Mutations in a minibinder directed at methionine–tRNA ligase

A glutamate on a short helix, beside a strand bearing two arginines, marked the site on methionine–tRNA ligase addressed by this 69-residue minibinder. All structures and binding effects described here, however plausible, were computed rather than measured.

Target sequence: MTGARAGRRDNGDRRRNHDQDPRSPDVITIDDVARLDLRVGTVRSARHHPDADRLLVLEVDLGEGEPRQLVAGIKTWYTPEGLVGRQVVVVANLQPATLRGVESRGMLLAVEDASGVCVLAPERPVAPGSKVR

Starting binder: SEEEKEEIRKRRFLRKVRKIKREYGVKARIEKNPNNPNYYQVAFEMKSGEYYLLFPKSWLKEVEEVLKQ

The two are predicted to dock like this:
Amino acid sequence: MTGARAGRRDNGDRRRNHDQDPRSPDVITIDDVARLDLRVGTVRSARHHPDADRLLVLEVDLGEGEPRQLVAGIKTWYTPEGLVGRQVVVVANLQPATLRGVESRGMLLAVEDASGVCVLAPERPVAPGSKVR
Amino acid sequence: SEEEKEEIRKRRFLRKVRKIKREYGVKARIEKNPNNPNYYQVAFEMKSGEYYLLFPKSWLKEVEEVLKQ
């Protein structure tokens, strides 16, 4: 998953929308944002997933002494060579998951537009593990 | 100390390089990292595609030695 939220309803159409439509994105508080541990990390290693043709396996330095393993479905747009040494934005407190037999301990953030997928990165290099705020 | 921490990281990295080389028996090359000039990378030529590992320029000699066996 590339960080997109499900259930976005941008209905500028004329359906009944006089009151607050429960399908609209809920307003959140700053405390809700604070629950996310978003960090910048440096990709220390990158390889193709051994058993999945859309997945890459990365080890990302989040300033934790040892890099973290992440699995990301961005192979259509990124190669291991193009990612190693780059900085990315990671959700660091996501529940671990196993994707086709490889554990992922976070989620790399990306956007998708008409040109494809673009990973999020700081505008300039920052220390690995720097918190997003 | 920062020197001790770096030595630990280096030893772990070299062990990882030896393990990959041993387990897969694949060719490897060393090259400068195109995204960060202070870093090099090992590229292992895996059947599934290349596997890249980043390391600082200061470890270059030792990584070269490990790849020679």

The binder's third strand paired with the target's, forming backbone hydrogen bonds from Tyr52 to target Ala46 and from Leu54 to target Arg44. Binder Asn33 and Asn35 bonded to the backbone of target Val84, while Arg12 and Lys16, on the binder's first helix, formed salt bridges with target Glu66 and Glu59, respectively. The helix glutamate, target Glu81, lay near binder Glu31 and Glu50. Each mutant was made from the best design so far, termed the parent.

Against the starting parent, Y52D/L53I lost heavily on predicted affinity. Tyr52 had rested on target Pro80, Glu81 and Val84, whereas Leu53 only grazed the target strand. The mutant could not be placed reliably. Aspartate may have been repelled by Glu81, although the two mutations were not separated.

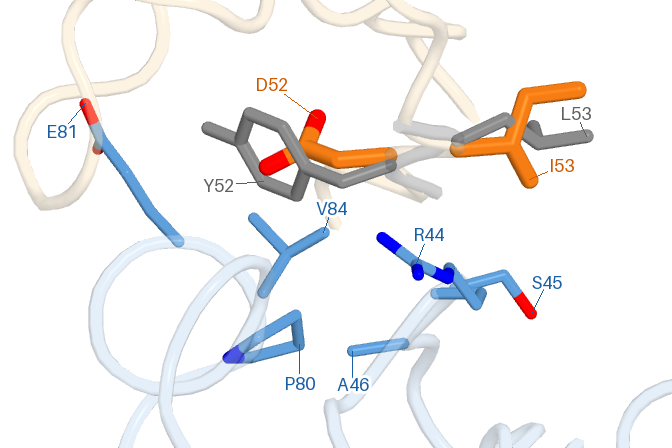
Y52D/L53I near target Pro80, Glu81 and Val84, with old side chains gray, new ones orange and target residues blue. Throughout, dashed lines are the polar contacts of just the one model drawn; the description keeps to bonds found in a majority of the models.

When G49F was introduced, predicted binding weakened sharply. Binder Gly49 had brushed target His48 from a loop, and no dependable pose remained. That loop may have lacked room for an aromatic ring.

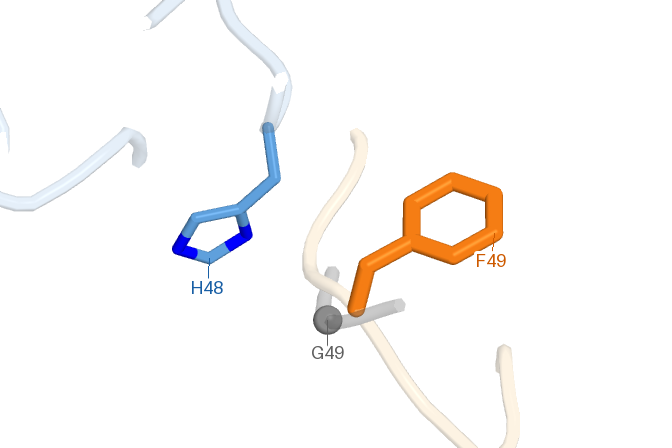
G49F beside target His48.

With Y39D/Y51K, the modelled complex seemed far more loosely bound, and its arrangement was uncertain. Binder Tyr39 had skimmed target Arg44, and Tyr51 had leaned on target Arg47. Lysine beside that arginine could have been repulsive, but its share of the loss was unknown.

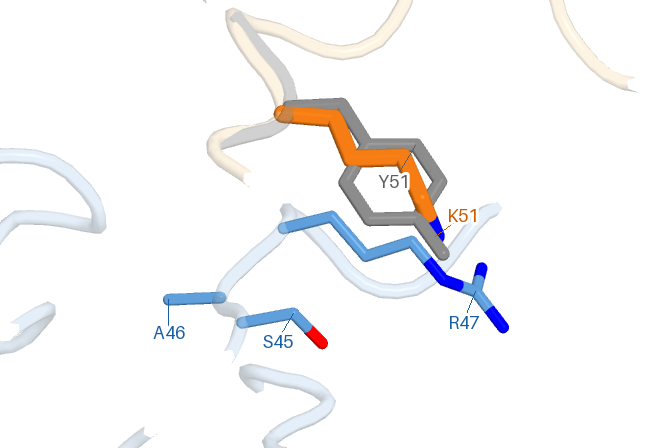
Y51K with target Ser45, Ala46 and Arg47.

P34K beat the parent on predicted affinity and was carried forward. Binder Pro34, in a loop, had made no lasting contact, whereas lysine formed a salt bridge with target Glu81. Binder Glu50 no longer lay close to that glutamate, and Tyr52 lost its hydrogen bond to it. Charge pairing plausibly explained the gain.

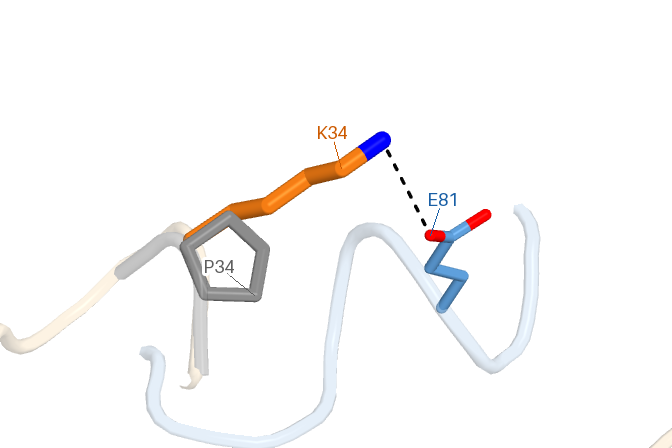
P34K beside target Glu81.

Introducing K16I was predicted to weaken binding greatly, and left no trustworthy pose. Isoleucine could not reproduce the salt bridge from binder Lys16 to target Glu59, suggesting that this helix position needed a long, basic side chain.

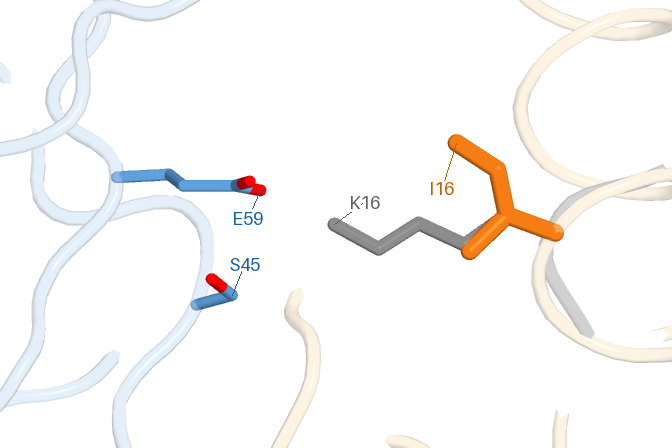
K16I with target Ser45 and Glu59.

With M46K/Y51E/Y52V, the computed complex seemed more tightly bound, and this mutant became the parent. Binder Lys46 just reached target Arg47, where methionine had made no regular contact. Glu51 lay against Arg47 as tyrosine had, now offering an opposite charge. Val52 kept the strand pairing and the contacts with target Pro80, Glu81 and Val84. Binder Glu50 also settled against Pro80 and bonded to the Glu81 backbone, despite their like charges. No single mutation could be credited.

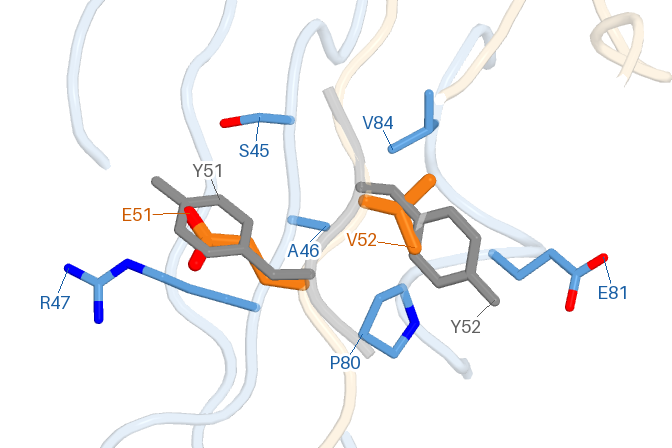
Y51E/Y52V with target Ala46, Arg47, Pro80, Glu81 and Val84.

A43I tied with the parent on predicted affinity and was not retained. Isoleucine extended from the binder's second strand to target Glu81, which alanine had not consistently reached. Nonpolar contact with a charged residue apparently added little.

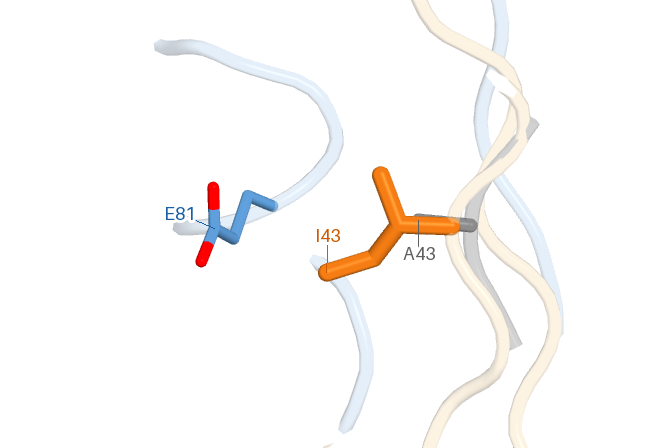
A43I beside target Glu81.

When L54M was introduced, predicted binding stayed about the same, so leucine was kept. Methionine preserved the backbone bond to target Arg44 and the packing against Arg44, Val84 and Gly85. Elsewhere, binder Arg12 and Asn35 lost some contacts without evident net cost.

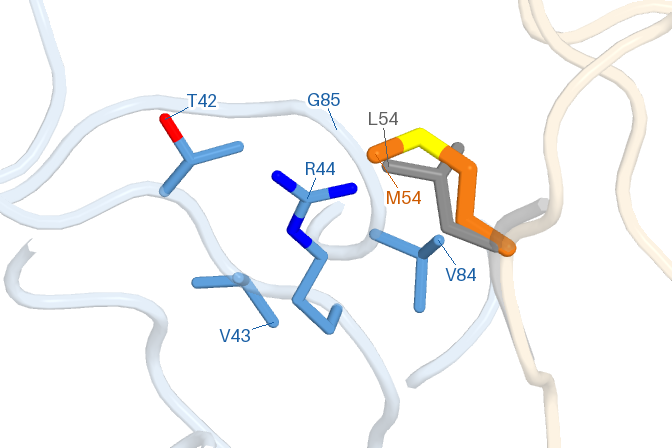
L54M with target Arg44, Val84 and Gly85.

With E51K/L54Y, the modelled complex seemed much looser and could not be positioned with confidence. Lysine reversed the charge facing target Arg47, while tyrosine put a bulky ring where leucine had fitted against target Arg44 and Val84. Either might have been responsible, although Lys51 had now appeared in two poorly ranked mutants.

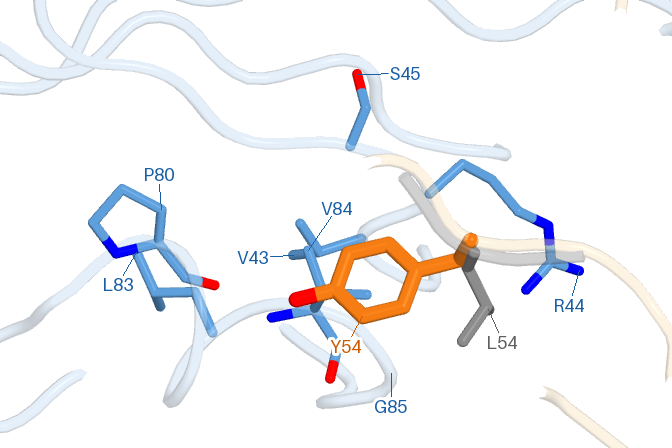
L54Y with target Arg44, Val84 and Gly85.

G49Q matched the parent on predicted affinity and was set aside. Glutamine lay against target His48 more fully than glycine had, and binder Glu50 exchanged its bond to the Glu81 backbone for one to His48. Glycine was therefore dispensable, and the earlier phenylalanine may have been too bulky or rigid.

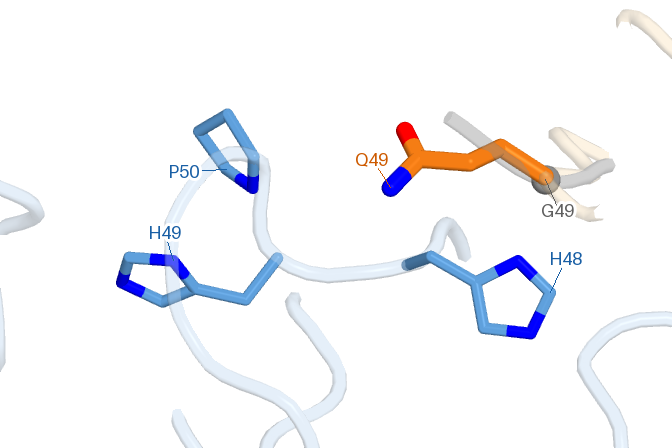
G49Q with target His48, His49 and Pro50.

Introducing R9Y/L54E left predicted binding essentially unchanged, and the parent stood. Binder Arg9 had grazed target Gly65, whereas tyrosine rested on target Pro67. Glu54 kept the strand pairing and added a salt bridge to target Arg44 but lost contact with Gly85. Binder Asn36 reached Gly85 instead, and Tyr39 met Arg44. The cost of shedding water from the new charge may have offset these additions.

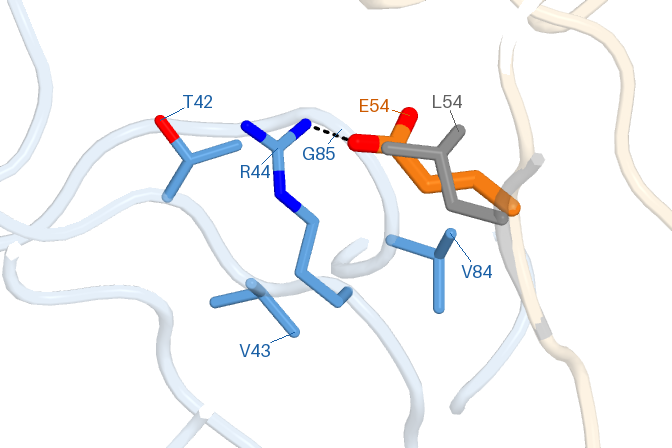
L54E with target Arg44, Val84 and Gly85.

With Y39N/E51D, the computed complex seemed far less tightly bound, and no reliable pose emerged. Aspartate kept the charge facing target Arg47 but shortened the side chain, and asparagine replaced the ring near target Arg44. Lost reach at binder position 51 or a structural role for Tyr39 could each have accounted for this.

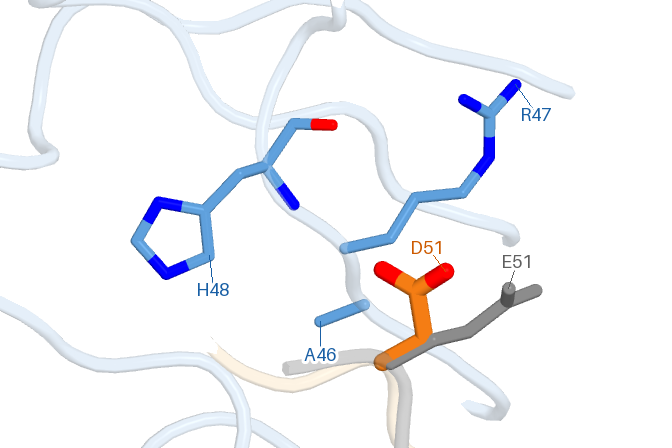
E51D with target Ala46, Arg47 and His48.

L54V drew level with the parent on predicted affinity and was not adopted. Valine retained the strand pairing and the contacts with target Arg44 and Val84 but fell short of Gly85, while binder Tyr39 gained a hydrogen bond to Arg44. The backbone at position 54 appeared to matter more than the exact side chain.

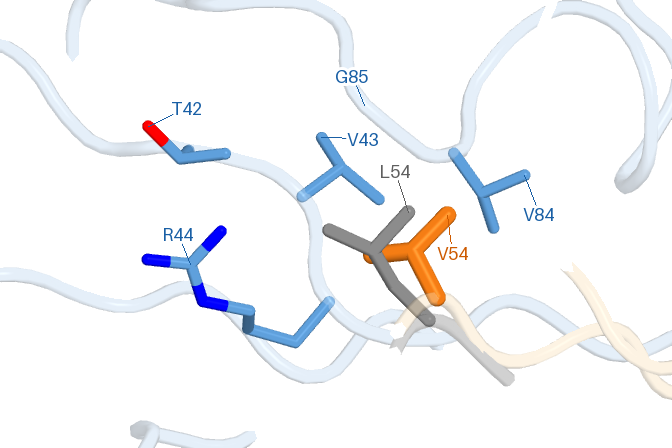
L54V with target Arg44, Val84 and Gly85.

When N33T/Y39K/L53F was introduced, predicted binding fell steeply, with no credible placement. The mutations removed the binder asparagine bonded to the target Val84 backbone, put a positive charge near target Arg44 and enlarged the leucine that now rested on target Ser45. Their effects could not be disentangled.

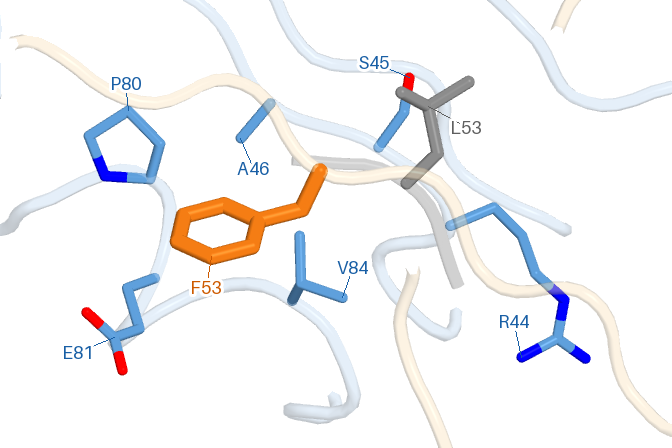
L53F with target Arg44, Ser45 and Ala46.

With E31D/V52A, the modelled complex seemed just as tightly bound, and neither mutation was kept. Binder Asp31 still presented a like charge to target Glu81. Ala52 maintained the strand pairing and valine's contacts, and binder Gln41 and Ala43 met target Val84 and Glu81, perhaps compensating for the smaller side chain. Binder Glu50 bonded to target His48, while Arg12 lost its packing against target Glu66.

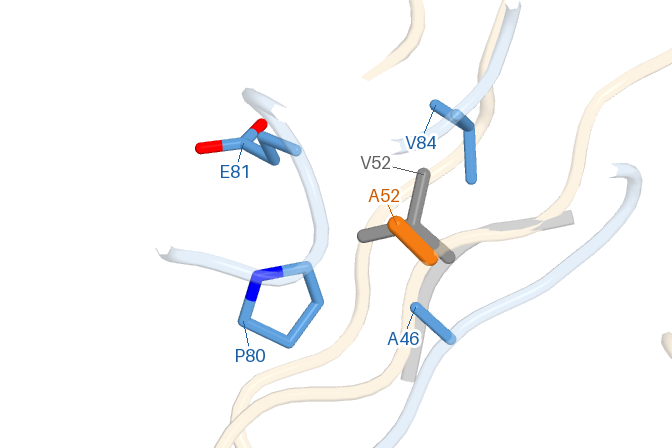
V52A with target Ala46, Pro80, Glu81 and Val84.

Against the parent, K16E/G49A/L53A lost badly on predicted affinity and had no well-defined pose. Binder Lys16 only skirted target Glu59 in this parent, but glutamate there would have faced a like charge. Alanine at 53 trimmed the side chain against target Ser45, and alanine at 49 altered the loop beside target His48. Repulsion was a plausible but unisolated cause.

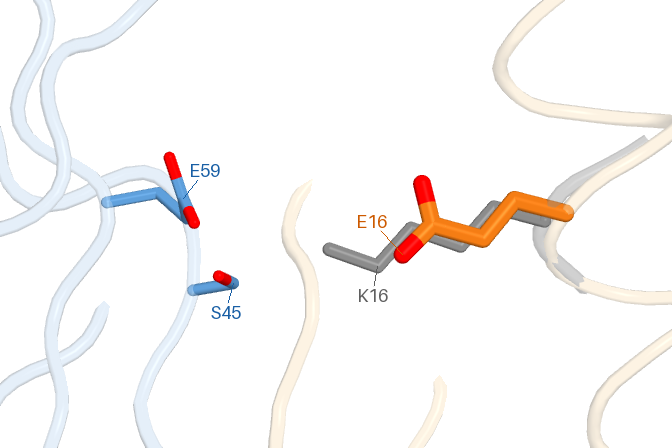
K16E with target Ser45 and Glu59.

Introducing K16R/E31K improved predicted binding, and the mutant became the parent. Binder Arg16 restored the salt bridge to target Glu59, possibly through its longer reach. On the first strand, Lys31 lay against target Glu81 and replaced a like-charge approach with a salt bridge. Binder Gln41 gained contact with target Val84, while Arg12 and Leu53 ceased to rest on target Glu66 and Ser45. Either new charge pair, or both, may have supplied the gain.

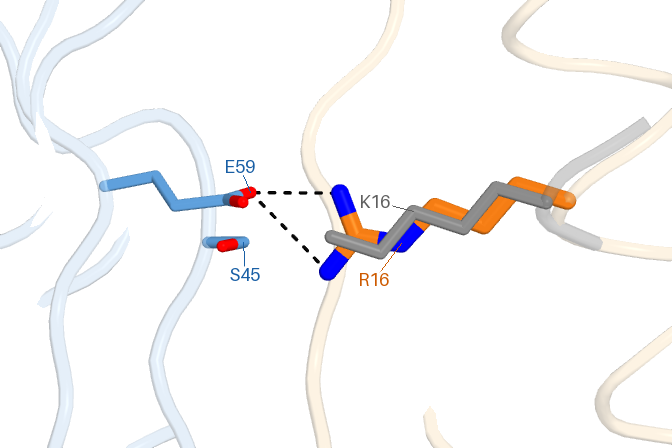
K16R with target Ser45 and Glu59.

With N33M/Q41Y/E51W, the computed complex seemed far more loosely bound, and its geometry was unresolved. Methionine lacked the amide of binder Asn33, which had bonded to the target Val84 backbone. The two aromatic rings may also have crowded target Val84 and Arg47, where glutamine and glutamate had fitted. No individual cause was established.

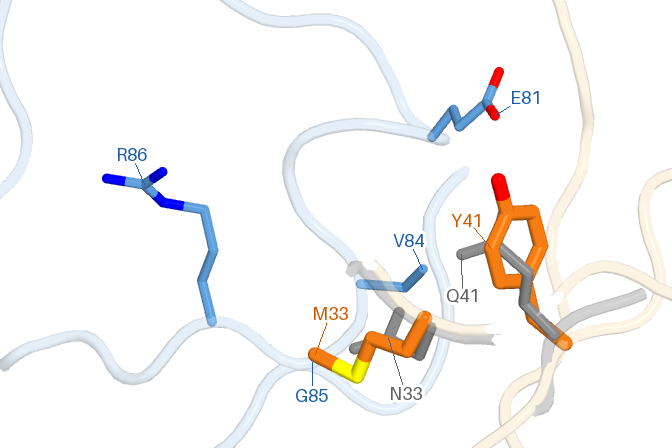
N33M/Q41Y with target Glu81, Val84, Gly85 and Arg86.

The best design carried K16R/E31K/P34K/M46K/Y51E/Y52V. Its predicted binding was far better than that of the starting binder, and its interface was modelled with confidence.

Final binder: SEEEKEEIRKRRFLRRVRKIKREYGVKARIKKNKNNPNYYQVAFEKKSGEEVLLFPKSWLKEVEEVLKQ

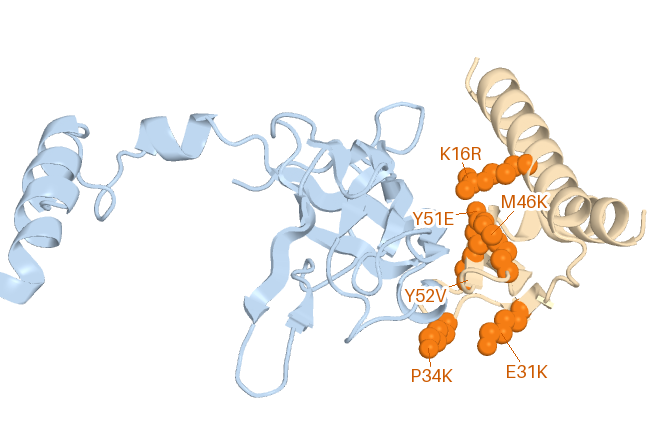
The whole final complex, with the target pale blue, the binder pale orange and side chains differing from the start as orange spheres.

Overall, the predictions favored a binder strand paired with target Ala46 and Arg44 through positions 52 and 54. Valine or alanine sufficed at 52, against target Pro80, Glu81 and Val84. Position 54 accepted leucine, methionine, valine or, alongside R9Y, glutamate. Basic residues were favored opposite the target's acids, with arginine at 16 facing Glu59 and lysine at 31 facing Glu81. Lysine at 34 also helped when introduced, although its salt bridge was absent from the final interface. Binder Asn33 and Asn35 supplied hydrogen bonds to the target backbone around Val84, and glutamate or tyrosine at 51 suited target Arg47.

The predictions most clearly disfavored isoleucine at 16 and phenylalanine at 49, each tested alone. Combined mutations also argued, less certainly, against acids at 16 or 52, lysine, aspartate or tryptophan at 51, tyrosine at 41 or 54, and replacement of binder Asn33, Tyr39 or Leu53.